Biochemist: The target is a SUF system NifU family Fe-S cluster assembly protein from Spirochaetaceae.

Target sequence: MSLYKETLMKHFRDPQFKRELTNYQEMEDGVNPSCGDNITLYLNKNDNIIEEISFTGNGCAISMASADILCSIITKTTDPKAVILEFIQMITGGDITFKDDLEVLNVFKEMQNFPARRSCAILPWKTLEKVLS

Starting minibinder: NPASRAEKRAAAERILLMLLFSFLAMYSGGGMSAEERKAEVRRMFRQGLDAFRREIGGPDPELDREFAEFEQKLLDTVDELDQ

Structure prediction before any mutation:
């Protein structure tokens, strides 16, 4: 029974949000210079709610899986800026646990033990933070 | 006290997930052949299983089998992605 590893494999092997939206209000590019990863986010939002989001990009599997997971849950919160902050805090060692619709994010808690690749996991989240600022 | 069943399962889940992140890290800009990736998978799982057994106080046949099954799944994935 390893829900987290099966979920992570699914987002890696069969990403559901890796596509360009047909009609998007905003796009934002992100680049991780440490590993050469790049990502583009495409989104539609209304006030603080992200109604639709997708990504394209090239790079390491961790960045791509993180982007697909981000896209899968970020439409389920009314405070995406807070979720971004908490996610980054969790990866960098904070005692953060996500609940309910965001529970899948806990798969990244073990990145505390994998610091060489933290920037890969964070890239899509930093890209979203840029477009929301 | 010896690790409970729940503690052993939690340790296995954590270590298998770290092994999966290590696996995904091999797909970061190319440069490895399928054979190099598979050799690395085998090396990582050998080390991960040893760490697991140290943490829980010895081998556990059911959970050892889960490590072996997941290792094979990742070896198969290397072949599938390199096709």
């Amino acid at each position: 029974m390893s829900l987290y590893k099966e979920t992570l494999m699914k987002h890696f092997r069969d990403p559901q949000f890796k596509r360009e939206l047909t009609n998007y209000q905003e796009m934002e590019d992100g680049v991780n210079p440490s590993c050469g990863d790049n990502i583009t986010l495409y989104l539609n939002k209304n006030d603080n709610i992200i109604e639709e989001i997708s990504f394209t990009g090239n790079g390491c599997a961790i960045s791509m899986a993180s982007a697909d997971i981000l896209c899968s849950i970020i439409t389920k919160t009314t405070d995406p800026k807070a979720v971004i902050l908490e996610f980054i805090q969790m990866i960098t060692g904070g005692d953060i646990t996500f609940k309910d619709d965001l529970e899948v994010l806990n798969v990244f808690k073990e990145m505390q033990n994998f610091p060489a690749r933290r920037s890969c996991a964070i890239l899509p989240w930093k890209t979203l933070e840029k477009v929301l600022s | 006290n010896p690790a409970s069943r729940a503690e052993k399962r939690a340790a296995a889940e954590r270590i298998l997930l770290m092994l999966l992140f290590s696996f995904l890290a091999m797909y970061s800009g190319g440069g490895m052949s399928a054979e190099e990736r598979k050799a690395e998978v085998r090396r990582m799982f050998r080390q991960g299983l040893d760490a697991f057994r140290r943490e829980i106080g010895g081998p556990d046949p059911e959970l050892d089998r889960e490590f072996a099954e997941f290792e094979q799944k990742l070896l198969d994935t290397v072949d599938e992605l390199d096709q």

Structural biologist: The structures, and every judgment of whether binding rises, falls or holds, are computed rather than measured.

Biochemist: Is the binder variant with S22E, L74Y and L81I predicted to improve on the starting design?

Structural biologist: No, it is a large step backward. In helix 1, E22 loses serine's faint touch on target F114. In helix 3, Y74 and I81 still meet target M9 and F12. Binder F23 gains target M9, but binder Y27 loses its backbone hydrogen bond to target A61. No single mutation can be blamed.

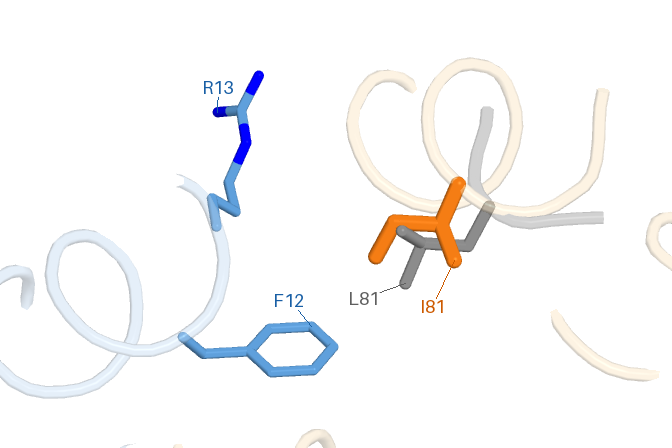
L81I near target F12 and R13, with the old side chain gray, the new one orange and target residues blue. The close-ups each come from a single predicted structure, whose polar contacts are dashed; the description keeps to bonds found in a majority of the models.

Biochemist: Do E13Q, F21R and L81H raise, lower or preserve binding?

Structural biologist: They lower predicted binding sharply, leaving no reliable pose. In the parent, E13 in helix 1 hydrogen-bonds to target S2, L81 rests on target F12, and F21 sits among target L8, I62, F108, M111 and F114. Burying arginine's charge in that hydrophobic pocket is a plausible cause, though it isn't tested alone.

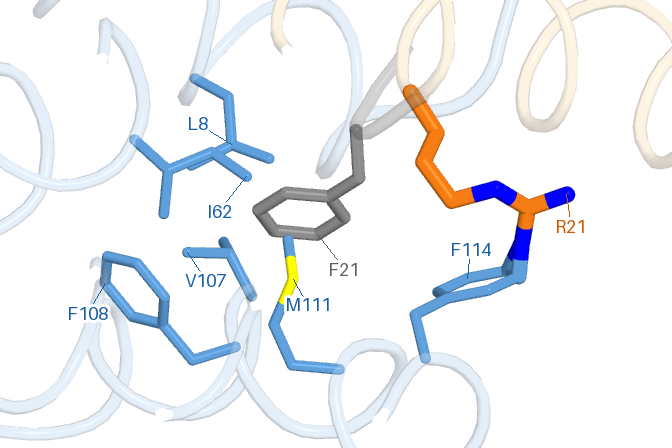
F21R with target L8, I62, F108, M111 and F114.

Biochemist: Are F70M, E80M and L81K, all in helix 3, harmful or helpful?

Structural biologist: Harmful, the prediction says. M70 stays against target K5, and K81 keeps target F12 while adding a hydrogen bond to its backbone. M80 still touches target R13 but cannot form glutamate's salt bridge, and binder R14 loses target E110. Those losses may outweigh the new contacts.

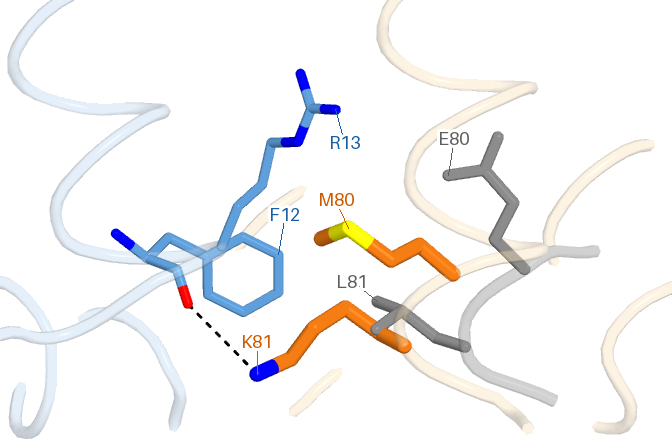
L81K and E80M beside target F12 and R13.

Biochemist: Is the variant with L20F, L24I and E80S going to bind worse?

Structural biologist: Yes, far worse in the model, with no dependable placement. In the parent's helix 1, L20 contacts target K5, L8 and M9, while L24 contacts target L8, F12, A61 and I62. Both replacements are hydrophobic, so their shape may matter, but serine also forfeits the salt bridge to target R13.

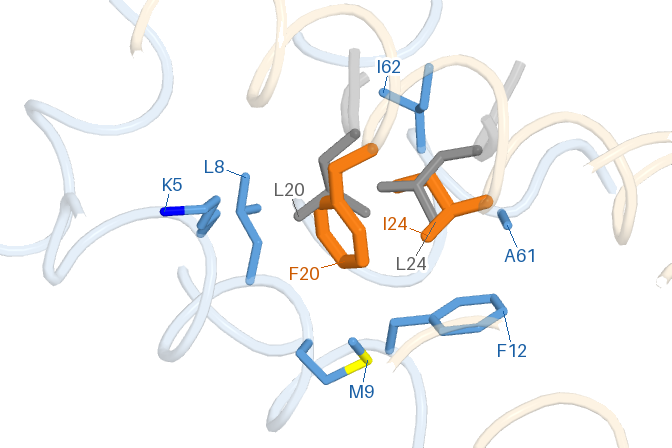
L24I and L20F among target L8, M9, F12, A61 and I62.

Biochemist: Are E13K, R14Q and A25G likely to gain or lose affinity?

Structural biologist: Likely to lose a great deal, and the predicted pose is uncertain. The original helix 1 residues meet target S2, E110, and the F114 and R117 pair, respectively. Reversing a charge near target K5, removing one near target E110 and loosening the helix with glycine could all contribute.

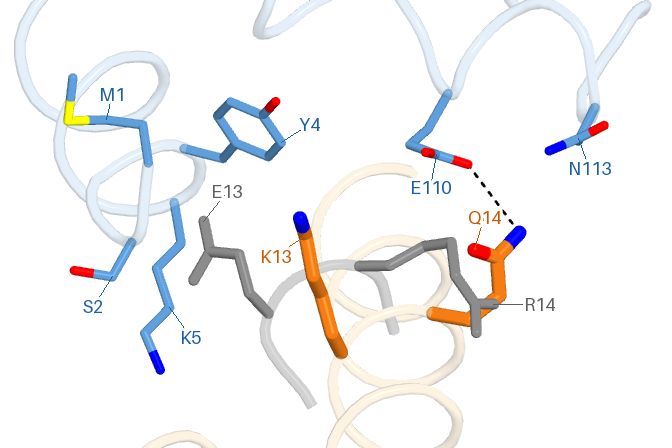
E13K and R14Q near target S2, K5 and E110.

Biochemist: Is D82S predicted to improve on the parent?

Structural biologist: No, it is roughly equal. At the end of helix 3, neither aspartate nor serine makes lasting contact with the target. The starting design remains the parent.

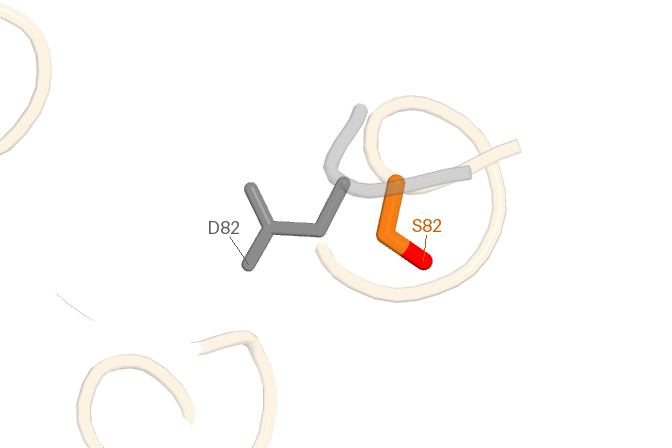
D82S, with no target residue close enough to be drawn.

Biochemist: Does R9V raise, lower or preserve binding?

Structural biologist: It preserves predicted binding. Neither side chain engages the target steadily from this early position in helix 1, which probably explains why the charge is dispensable. It isn't carried forward.

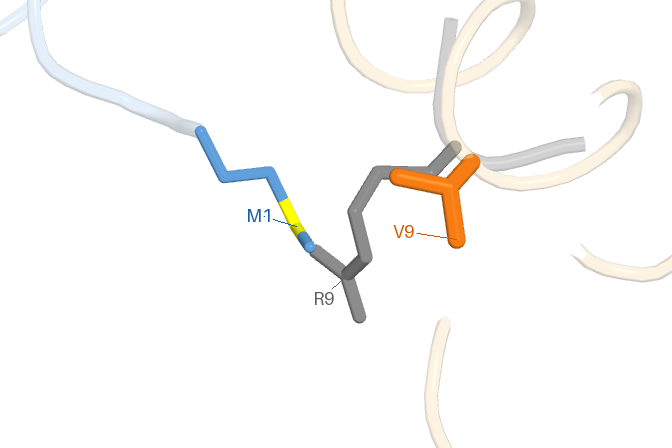
R9V near target M1.

Biochemist: Are L16F, L20I and T77A harmful or helpful?

Structural biologist: Very harmful, by prediction. F16 and I20 keep the leucines' partners on the target, but A77 in helix 3 gives up threonine's hydrogen bond to target R13 and only grazes target M9. Binder L24 also loses target L8, and binder L74 loses target M9, suggesting a poorer fit along that target helix.

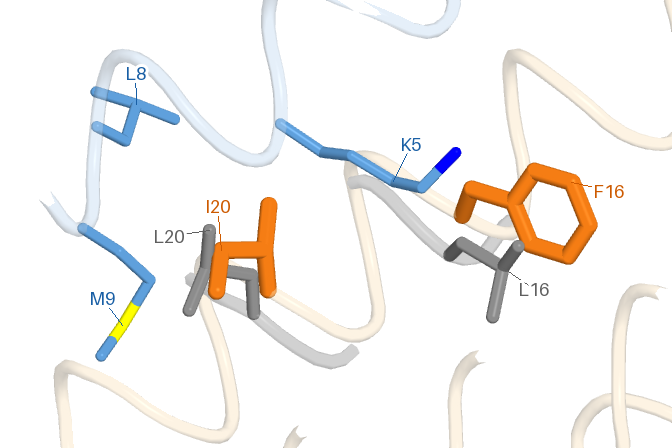
L20I and L16F against target K5, L8 and M9.

Biochemist: Will L16P, L17I and K73F make it bind worse?

Structural biologist: Yes, much worse, as modelled. P16 adds target M1 to its contact with K5, I17 trades target K5 for E110, and F73 in helix 3 newly reaches target M9. The contacts don't explain the drop. Proline may strain helix 1, since it lacks the backbone hydrogen-bond donor.

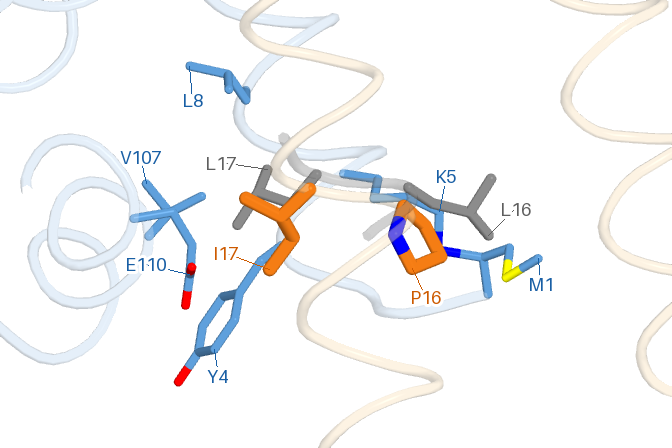
L17I and L16P near target M1, Y4, K5, V107 and E110.

Biochemist: Is L16R alone likely to gain or lose affinity?

Structural biologist: Predicted affinity falls steeply. Leucine lies against target K5, whose side chain is largely hydrocarbon, whereas arginine brings a like charge close to it. Repulsion could explain why binder L17, F70 and L74 also lose target V107, K5 and M9, respectively.

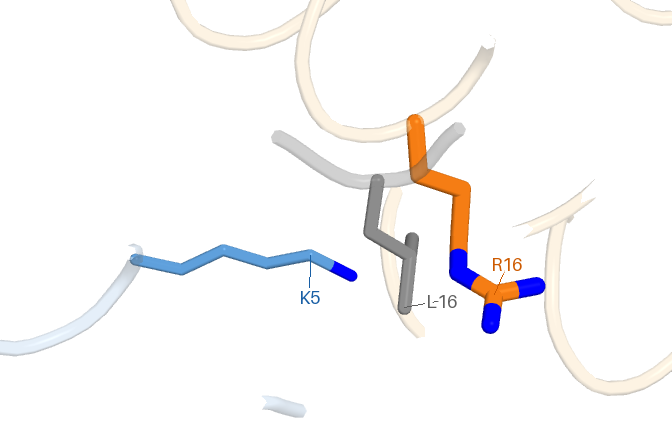
L16R next to target K5.

Biochemist: Is the variant with L17W, A25K and S28Y a predicted improvement?

Structural biologist: No, a major setback. W17 trades target V107 for E110, and K25 puts a positive charge near target R117. In the loop after helix 1, Y28 reaches target G59 and the backbone of C35 but loses serine's hydrogen bond to R117. Binder L20 and F21 both lose target L8, so bulk and repulsion may be unseating the helix.

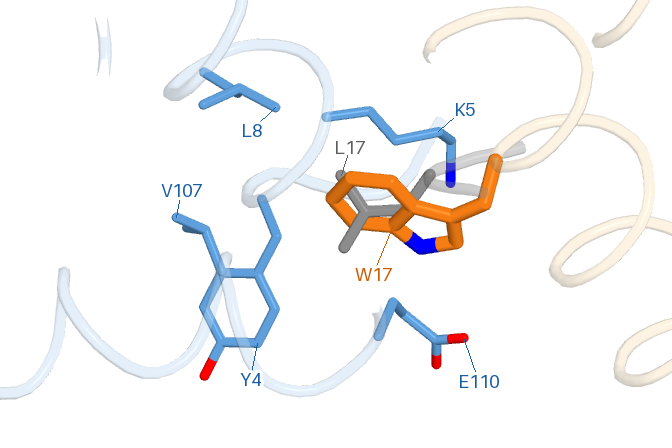
L17W with target Y4, K5, V107 and E110.

Biochemist: Does L24M raise, lower or preserve binding?

Structural biologist: It raises predicted binding. Methionine meets the same target residues as leucine, L8, F12, A61 and I62, and binder F23 now touches target F12 too. The flexible, unbranched chain may settle better into this hydrophobic patch. This variant becomes the parent.

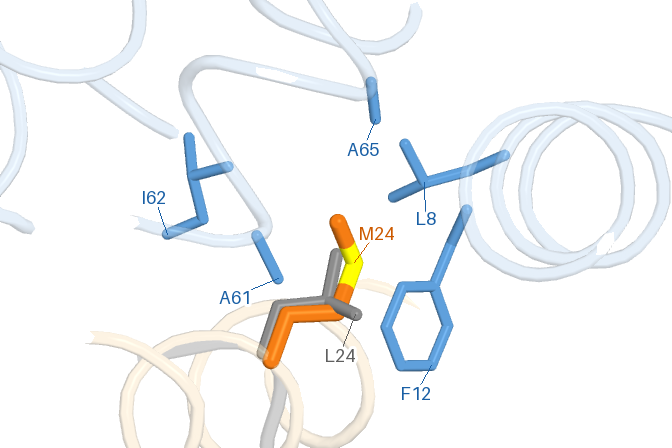
L24M among target L8, F12, A61 and I62.

Biochemist: Are L17E, L20K and M24K harmful or helpful?

Structural biologist: Severely harmful in the prediction, which finds no trustworthy pose. In the parent, these helix 1 residues cover target Y4, L8, M9, F12, I62 and V107, among others. Charged replacements would probably have to shed water against a mostly nonpolar surface, with little compensation.

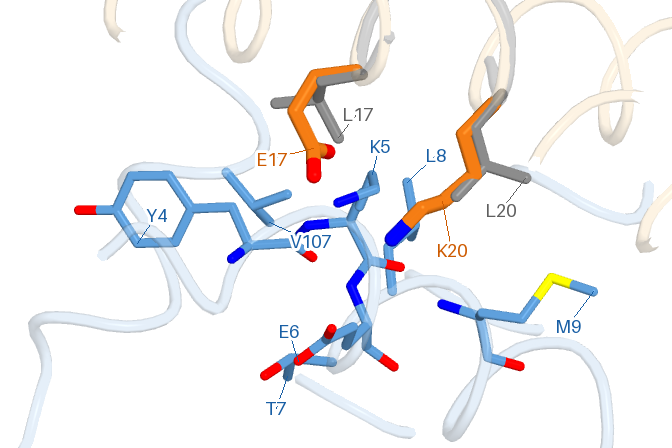
L17E and L20K, laid onto the earlier design's pose, near target Y4, K5, L8, M9 and V107.

Biochemist: Is the variant with L17I, M18I and M44L going to bind worse?

Structural biologist: No, it is predicted to bind better, and all three mutations join L24M in the parent. I17 trades target Y4 for E110 while keeping K5 and V107. I18 retains target E110 and F114, and position 44 in helix 2 has no steady target contact either way. Binder E13 gains a hydrogen bond to target K5's backbone, and binder F21 and Y27 gain target E110 and F12, respectively, though binder A25 eases away from target R117. Helix 1 may sit more snugly, but the credit can't be divided. L17I's earlier appearance alongside L16P and K73F evidently said little about isoleucine itself.

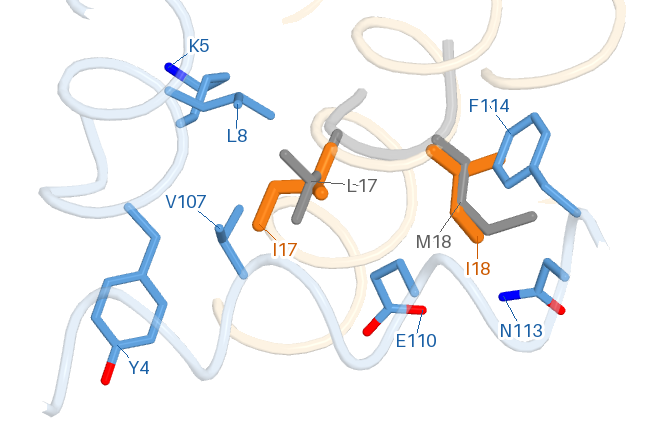
L17I and M18I with target Y4, K5, V107, E110 and F114.

Biochemist: Are R14K, S28D and L81M likely to gain or lose affinity?

Structural biologist: Neither; predicted affinity holds, and the parent stays. K14 keeps target E110, and M81 keeps target F12. D28 forms a salt bridge with target R117 in place of serine's hydrogen bond, but loses target C60, perhaps an even trade.

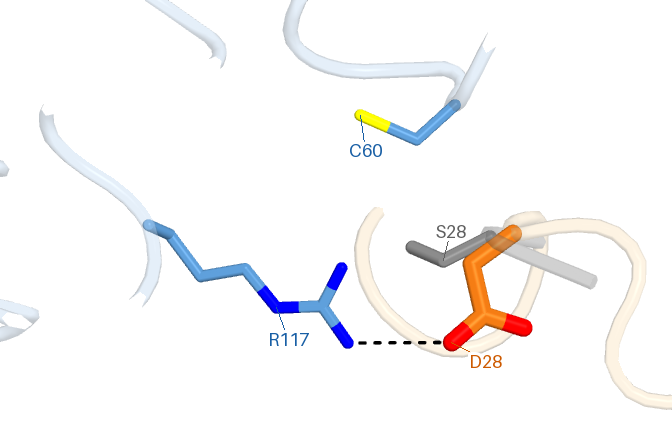
S28D beside target C60 and R117.

Biochemist: Is A25M predicted to improve on the parent?

Structural biologist: No, it is about equal, so it isn't kept. Alanine only brushes target I62 and R117, while methionine rests against both and F114. The added contact brings no evident benefit, and the structure doesn't show why.

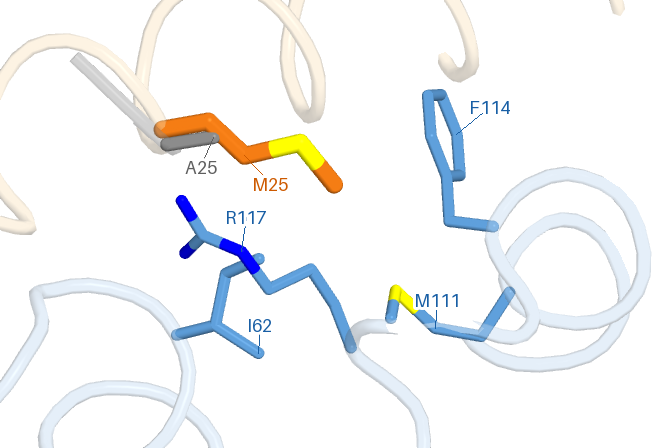
A25M with target I62, F114 and R117.

Biochemist: Does R14K alone raise, lower or preserve binding?

Structural biologist: It preserves it, in the model. Lysine lies against target E110 as arginine does, so either long, positive side chain seems suitable. The parent keeps R14.

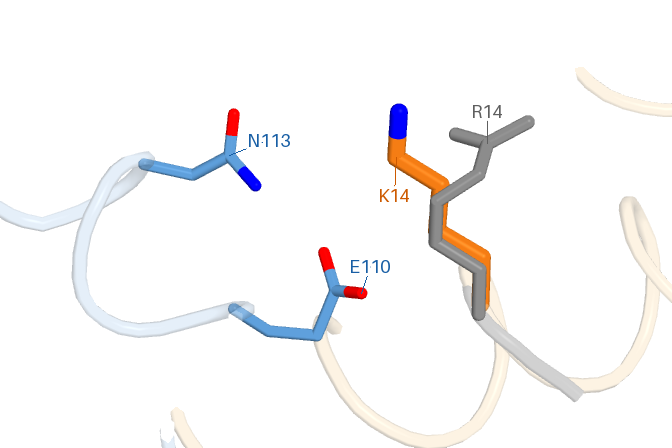
R14K near target E110 and N113.

Biochemist: Which design is best overall?

Structural biologist: The one carrying L17I, M18I, L24M and M44L. It is predicted to bind better than the starting design, with a confidently modelled interface.

Final sequence: NPASRAEKRAAAERILIILLFSFMAMYSGGGMSAEERKAEVRRLFRQGLDAFRREIGGPDPELDREFAEFEQKLLDTVDELDQ

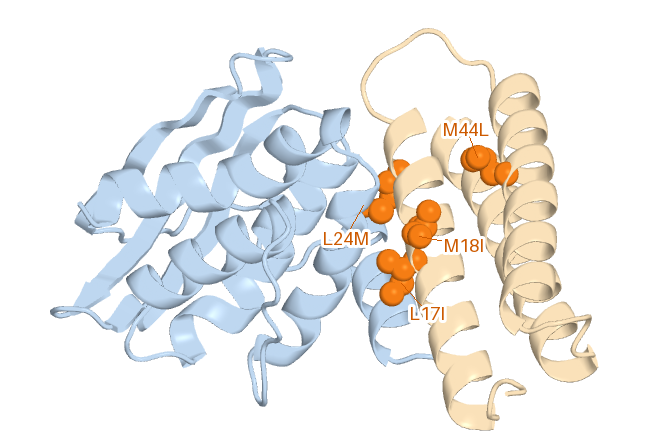
The final complex, with the target pale blue, the binder pale orange and side chains that differ from the start as orange spheres.

Biochemist: What does this target want from a binder?

Structural biologist: The predictions favor a hydrophobic face on helix 1. Binder F21 occupies the pocket around target I62, F108, M111 and F114, and flexible M24 covers target L8, F12 and A61. Medium-sized aliphatic residues at binder positions 16, 17, 18 and 20 flank them. In helix 3, F70, L74 and L81 cover target K5, M9 and F12.

Polar contacts line the edges. Binder E66, K73 and E80 form salt bridges with target K5, E6 and R13, respectively. Binder T77 and S28 hydrogen-bond to target R13 and R117, and binder Y27 pairs its backbone with that of target A61. Binder positions 9 and 82 tolerate the changes tried, 14 accepts lysine, and 25 accepts methionine.

The clearest thing to avoid is positive charge at binder position 16, beside target K5. The predictions also disfavor charges in the hydrophobic face, lysine near target R117, proline or glycine within helix 1, larger aromatics at 16, 17 or 20, and loss of the polar contacts to target R13, though that evidence comes only from combined mutations.